# Side-chain substitutions in a nanobody designed against a histidine kinase

The target was a HAMP domain-containing histidine kinase from a Chitinophagaceae bacterium.

Target sequence, possibly a single domain: MKNMIAEQQTTSRLFQLVEQLVRSSQPSLTKSHSCVVNDIPEDLLVHTDQEMLSTVISGMLGIAITNAKDSCIRISATMNSNMVNLDLRDYNRFNSYSSASGLRHMQTLVSRIGGTLALVSRRQGEKTIALSFPCRQDAA

Starting nanobody, numbered sequentially along the chain: QVQLQESGGGLVQAGGSLRLSCAASGSELKRGPVGWYRQAPGKQREFVAISFRSQEFPAGSVKGRFTISRDNAKNTVYLQMNSLEPEDTAVYYCNVFQNRGEYWGQGTQVTVSA

Folding the sequences together gives this model.
Amino acid sequence: MKNMIAEQQTTSRLFQLVEQLVRSSQPSLTKSHSCVVNDIPEDLLVHTDQEMLSTVISGMLGIAITNAKDSCIRISATMNSNMVNLDLRDYNRFNSYSSASGLRHMQTLVSRIGGTLALVSRRQGEKTIALSFPCRQDAA
Amino acid sequence: QVQLQESGGGLVQAGGSLRLSCAASGSELKRGPVGWYRQAPGKQREFVAISFRSQEFPAGSVKGRFTISRDNAKNTVYLQMNSLEPEDTAVYYCNVFQNRGEYWGQGTQVTVSA
């Protein structure tokens, strides 16, 4: 059964994957007078199940955009010791209860790529949706 | 690391204009996002405008009135504020992301009287 539905792990530029998802969200961003700044390094490569990663990131974007109003969502990522840390950061007033519920659903999906997902709230209204997931190292 | 100092705030009548400056020191501003945020008393900090990769993104509430720009030779970020309204009254903060860090200035007060 597993051999009929094989996991697909490919190497891709994380920036390009996220940029595509952001473009798909443009109508919603325009409606809420909000923007996304994709500050992921353009040369950051990830080797993982691209369909699952796209599903996770799309869900994170959905949570952030649904709560956005006159805001700028900043996306950044780093790689450290075969772990990718991807953050969606925003200064908005979205309801923590809604975000917490959406995050619980997303955590089931995130575990399928071996990752963790958290909502971090800091002073001055900063909210961060933080994804951490393992990624095989690049060839270099 | 990067140290940010805002200036140019003050008291202005509704309909007036101000230009805020954010001078960076300690290191040069790089190509990462630079922006302006504001915080009115008793409210959470909110987005005003951001500049990234030669594009400018103003918040909807200030679109058409506020313009962000940067002058790399002077290591400075600007916010031109026109058609000011009393609702624009706040402390304005400069913000820079670079070197895996987020840096904020101490803020400059803008007060718009009716």

Every structure and binding effect described here was predicted by computation, not measured.

## 1. Phe52→Trp

The first step examined Phe52→Trp in the binder's CDR2, and predicted binding was essentially unaffected. Phenylalanine had rested against target Val37, Asn38 and Asp39, whereas tryptophan no longer reached Asp39. The larger ring seemed tolerated but unhelpful, and the starting sequence remained the working design.

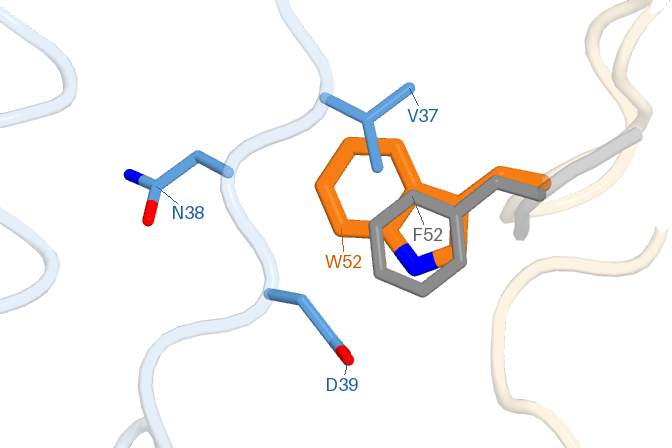
Phe52→Trp beside target Val37, Asn38 and Asp39, with the old side chain gray, the new one orange and target residues blue. Only one of the repeated predictions is pictured each time, with dashes for its possible hydrogen bonds; only those that persist from model to model count as bonds in the text.

## 2. Asn95→Gln

When Asn95→Gln was introduced in CDR3, the predicted verdict was severe impairment. Asparagine had hydrogen-bonded to target Arg74, but glutamine only grazed target Tyr91, and contacts with target Asp70, Ser71 and Arg89 disappeared elsewhere. The extra methylene probably displaced the amide from its partner. Asn95 was retained.

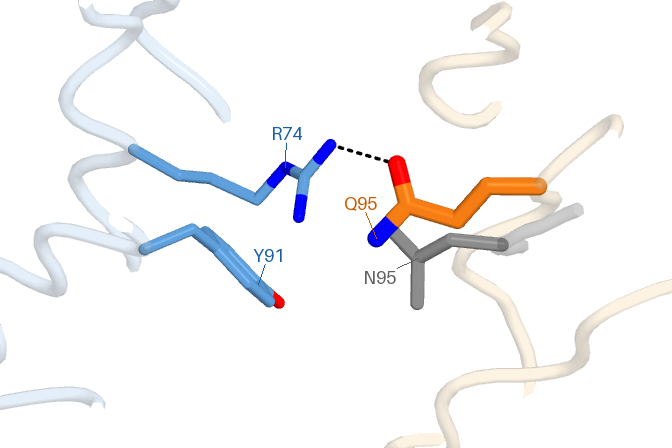
Asn95→Gln with target Arg74 and Tyr91.

## 3. Phe52→His and Asn99→Gly

As for Phe52→His in CDR2 with Asn99→Gly in CDR3, the binder was predicted to bind better. Histidine, an aromatic ring with polar nitrogens, kept the packing against target Val37 and Asp39 and hydrogen-bonded to the Asn38 backbone. Asn99 had lacked a stable partner, whereas the glycine backbone bonded to target Arg74.

Binder Arg53 also gained hydrogen bonds to the target backbone at Asn38 and Ile40, and binder Arg100 formed a salt bridge with target Asp87, although a bond to Asp70 was lost. Neither swap could be credited separately, and both entered the working design.

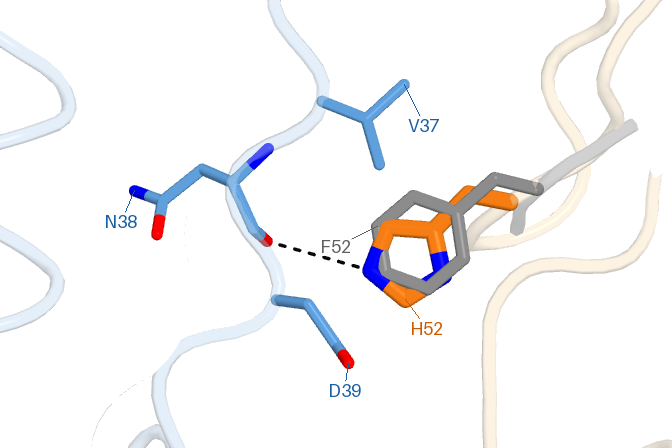
Phe52→His with target Val37, Asn38 and Asp39.

## 4. Pro33→Val

For Pro33→Val in CDR1, the computed change in binding was a decrease. Valine lay against target Val37 and Asp39 just as proline had, but binder Ile50 lost Val37, and binder Arg53 lost its bond to Asn38. Proline's rigid ring may have helped position the neighbouring CDR2, and it was kept.

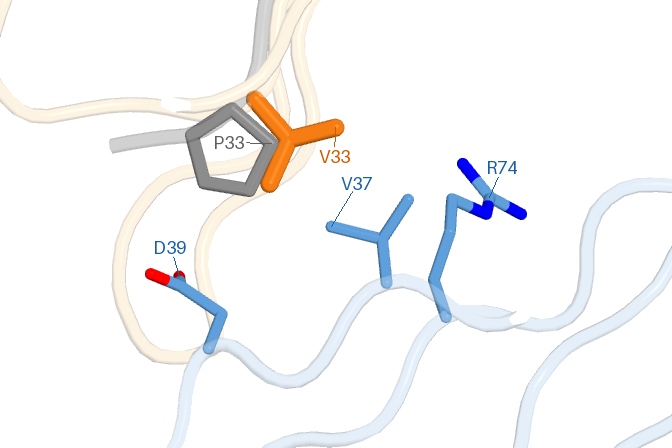
Pro33→Val with target Val37, Asp39 and Arg74.

## 5. Gly101→Asp

Swapping in Gly101→Asp gave a binder expected to behave much like the working design. Neither residue at this CDR3 position made lasting contact with the target, so the added charge apparently had no partner. The swap was not adopted.

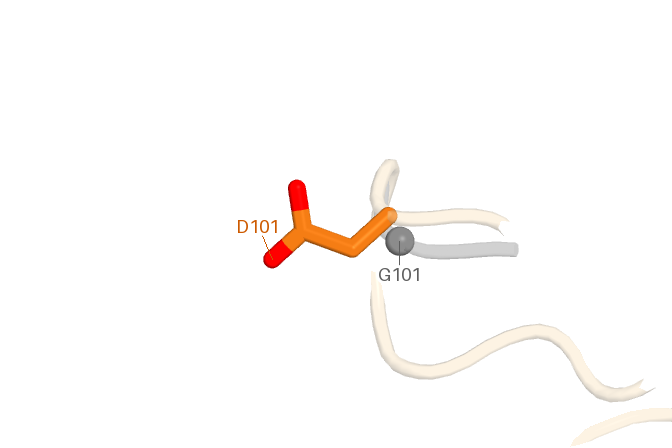
Gly101→Asp, with no target residue near enough to be drawn.

## 6. Arg53→Lys

The Arg53→Lys variant in CDR2 was predicted to engage the target about as strongly as the working design. Lysine preserved the salt bridge with target Glu42, while giving up arginine's packing against Phe15 and Glu42 and its bonds to the Asn38 and Ile40 backbone. Those additional contacts therefore appeared dispensable. Arginine stayed.

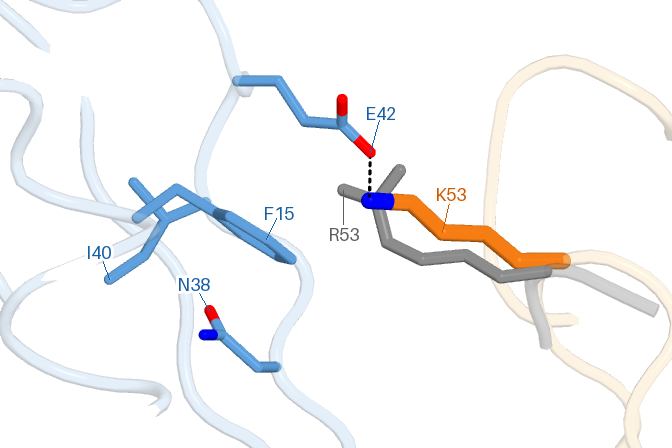
Arg53→Lys with target Phe15, Asn38, Ile40 and Glu42.

## 7. His52→Asn and Arg100→Asn

This step examined His52→Asn in CDR2 together with Arg100→Asn in CDR3, and predicted binding was diminished. Asn52 merely brushed target Val37, losing histidine's contacts with Asn38 and Asp39. Arg100 had lain against target Thr78 and Asn85, paired with Asp87 and bonded through its backbone to Arg89, but the shorter, neutral asparagine held none of these. Either loss could have been responsible, and both swaps were dropped.

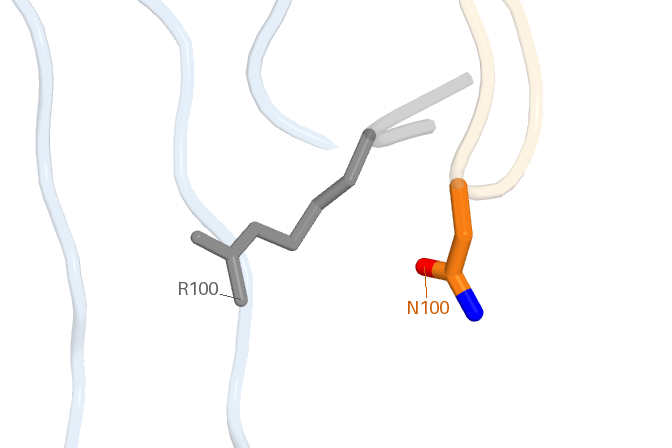
Arg100→Asn, with the old binder overlaid on the new pose and no target residue close enough to show.

## 8. Phe97→Asp

With Phe97→Asp introduced in CDR3, the predicted verdict was improvement. Phenylalanine had simply leaned on target Arg74. Aspartate kept that contact, added a salt bridge to it, and both touched and hydrogen-bonded to target Tyr91. A carboxylate plausibly suited this basic, polar patch better than a hydrophobic ring.

In the binder's framework, Arg45 gained a bond to the target's Tyr91 backbone and a salt bridge with Glu126, and the Phe47 backbone bonded to target Asn92. Despite lost contacts with target Cys35 and Thr78, Asp97 joined the working design.

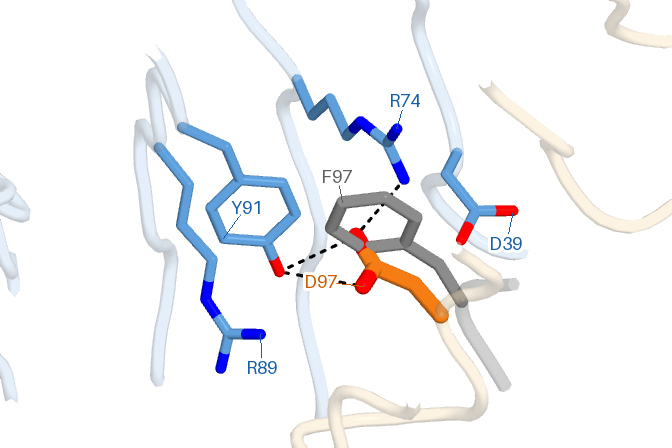
Phe97→Asp with target Asp39, Arg74, Arg89 and Tyr91.

## 9. Pro33→Val and Arg53→Lys

Given Pro33→Val and Arg53→Lys together, the binder ended up with far worse predicted binding. Its pose shifted, carrying residue 33 from target Val37 and Asp39 to Arg74 and Tyr91, and leaving Lys53 without the bridge to target Glu42. Framework Tyr37 and Arg45 also lost polar contacts. The earlier single swaps cast more suspicion on valine, but neither change was kept.

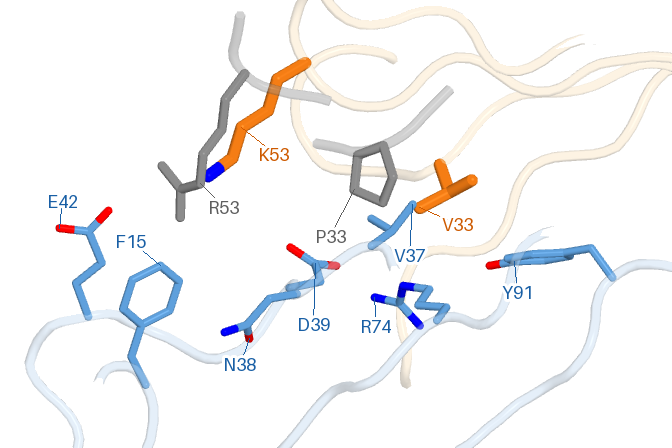
Pro33→Val and Arg53→Lys with target Phe15, Val37, Asn38, Asp39, Glu42, Arg74 and Tyr91.

## 10. Pro33→Val

For Pro33→Val alone, now alongside Asp97, the computed change was a large decrease in binding. Valine retained target Val37 and Asp39 and also reached Arg74, but binder Ile50 again lost Val37, and binder Asn95 lost target Tyr91. These modest rearrangements did not explain the size of the penalty, although a structural role for proline remained plausible. Pro33 stayed.

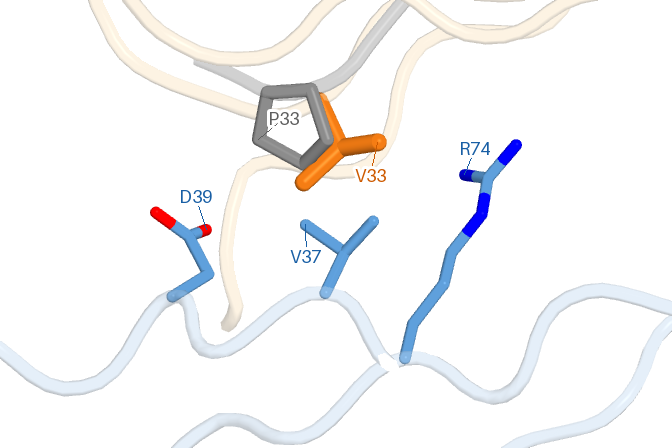
Pro33→Val with target Val37, Asp39 and Arg74.

## 11. Pro33→Val and Gly101→Asp

Swapping in Pro33→Val with Gly101→Asp produced a much weaker predicted binder. Residue 33 left target Val37 and Asp39 for Tyr91 as the pose moved, and Asp101 lacked even glycine's faint contact with target Arg89. Binder Tyr37 lost its bond to Arg74, and binder Arg45 its polar links to Tyr91 and Glu126. Valine alone had sufficed for a large predicted loss, so aspartate need not have contributed. Both were discarded.

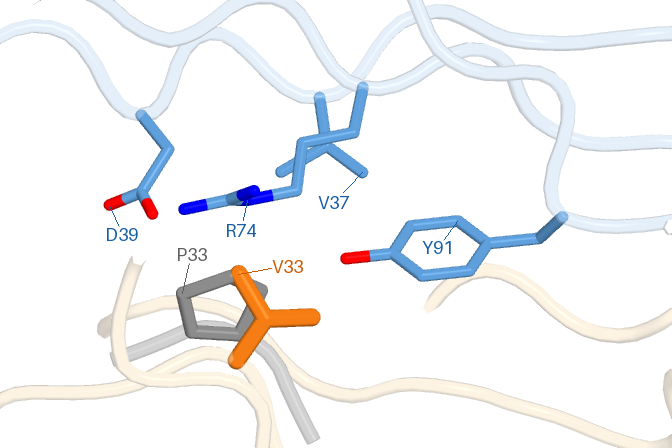
Pro33→Val with target Val37, Asp39, Arg74 and Tyr91.

## 12. Glu102→Met

The Glu102→Met variant in CDR3 was predicted to engage the target less strongly than the working design. Methionine still lay against target Tyr91 and removed a negative charge near target Glu126, but it forfeited the salt bridge with Arg122. Framework bonds to Glu126 and Asn92 also lapsed. Glutamate's attraction apparently outweighed its repulsion, and it was retained.

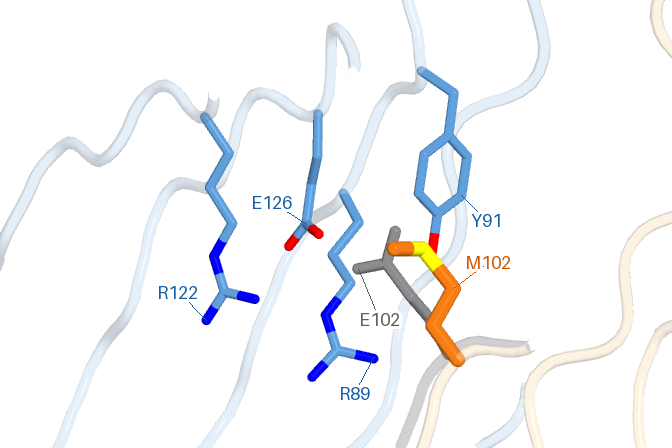
Glu102→Met with target Arg89, Tyr91, Arg122 and Glu126.

## 13. Arg53→Lys

Here Arg53→Lys was examined alone in the presence of Asp97, and predicted binding was little affected. Lysine gave up arginine's packing against target Glu42 but maintained the salt bridge, again suggesting that either positive side chain could serve. The working design was unchanged.

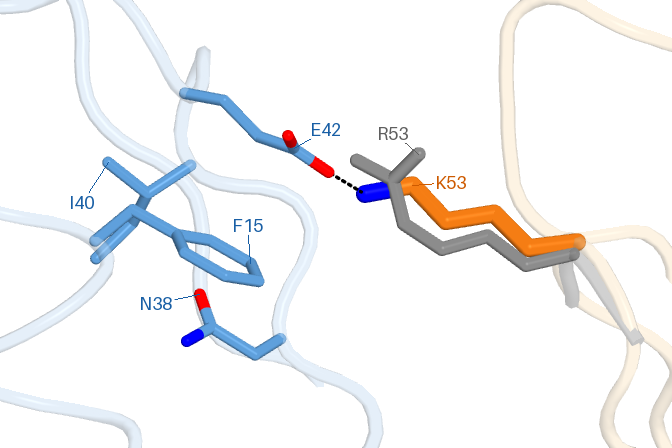
Arg53→Lys with target Phe15, Asn38, Ile40 and Glu42.

## 14. Ile50→Glu and Arg100→Asn

When Ile50→Glu in CDR2 and Arg100→Asn were introduced, the predicted verdict was severe impairment, with a different pose. Isoleucine had nestled against target Val37, Cys72 and Arg74, whereas glutamate lay by Tyr91, near the like-charged Glu126. Asn100 again lost arginine's contacts, including the bridge to target Asp87. A charge probably fitted poorly against valine and cysteine, but the two effects could not be separated. Neither swap was kept.

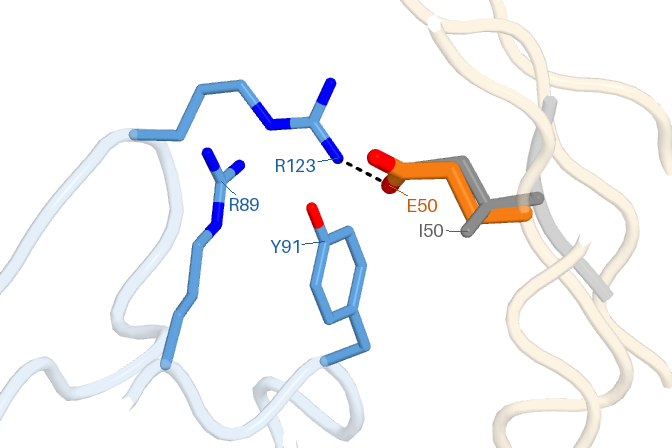
Ile50→Glu, with the old binder overlaid on the new pose, beside target Arg89, Tyr91 and Arg123.

## 15. Lys30→Ser

As for Lys30→Ser in CDR1, the binder was expected to bind about as well as before. Neither side chain consistently touched the target, which probably explained the indifference. Lysine remained.

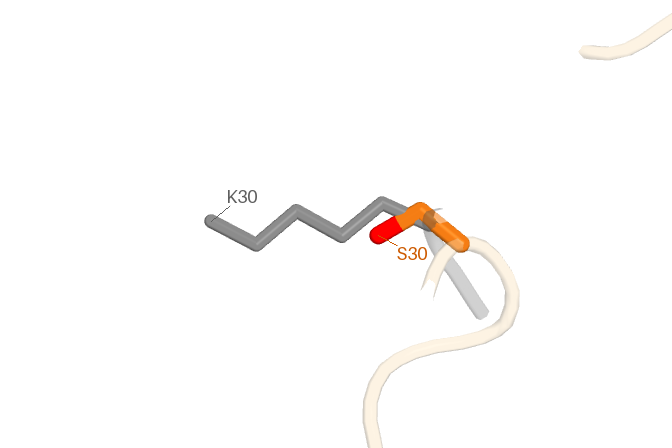
Lys30→Ser, with no target residue within drawing range.

## 16. Arg53→Gly and Asn95→Gly

For Arg53→Gly combined with Asn95→Gly, the computed change was a large decrease in binding. The swaps removed the side chains that had paired with target Glu42 and engaged target Arg74 and Tyr91. No reliable pose emerged, so new contacts could not be described or blame divided. Both swaps were rejected.

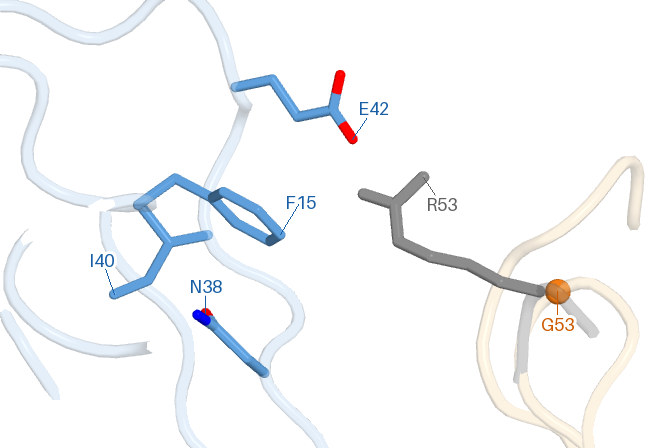
Arg53→Gly, with the variant overlaid on the earlier design's pose, beside target Phe15, Asn38, Ile40 and Glu42.

## The resulting design and the target's preferences

The best design was that of step 8, carrying Phe52→His, Phe97→Asp and Asn99→Gly. It was predicted to bind far better than the starting nanobody, through a confidently modelled interface.

Final sequence: QVQLQESGGGLVQAGGSLRLSCAASGSELKRGPVGWYRQAPGKQREFVAISHRSQEFPAGSVKGRFTISRDNAKNTVYLQMNSLEPEDTAVYYCNVDQGRGEYWGQGTQVTVSA

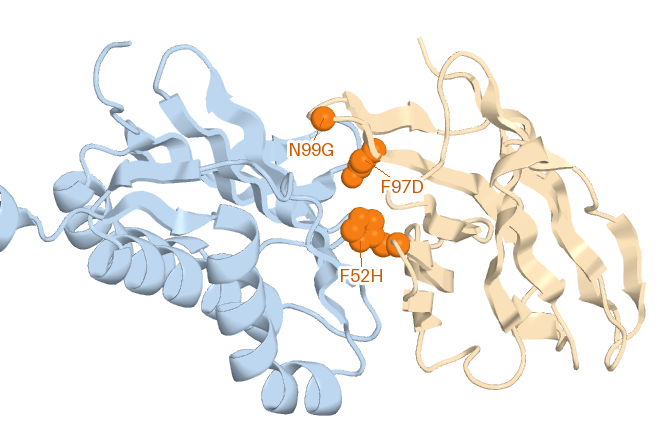
The final complex, with the target pale blue, the binder pale orange and side chains differing from the start as orange spheres.

The predictions favored polar partners around target Arg74 and Tyr91: aspartate at binder position 97 and a short amide at 95, accompanied by framework Tyr37, Arg45 and Trp104. Near target Val37, Asp39 and Cys72, they favored proline at 33, with hydrophobic Ile50 and aromatic His52 alongside. Complementary charges completed the interface: arginine or lysine at 53 for target Glu42, Glu102 for target Arg122, and Arg100 for target Asp87. Support for Ile50, His52, Gly99, Arg100 and the need for a charge at 53 rested on paired swaps, and the framework contacts went untested.

The swaps tried at binder positions 30 and 101 offered no predicted benefit. The predictions argued most clearly against valine at 33, glutamine at 95 and methionine at 102, and more tentatively against a charge at 50 or shortened side chains at 52, 53 and 100.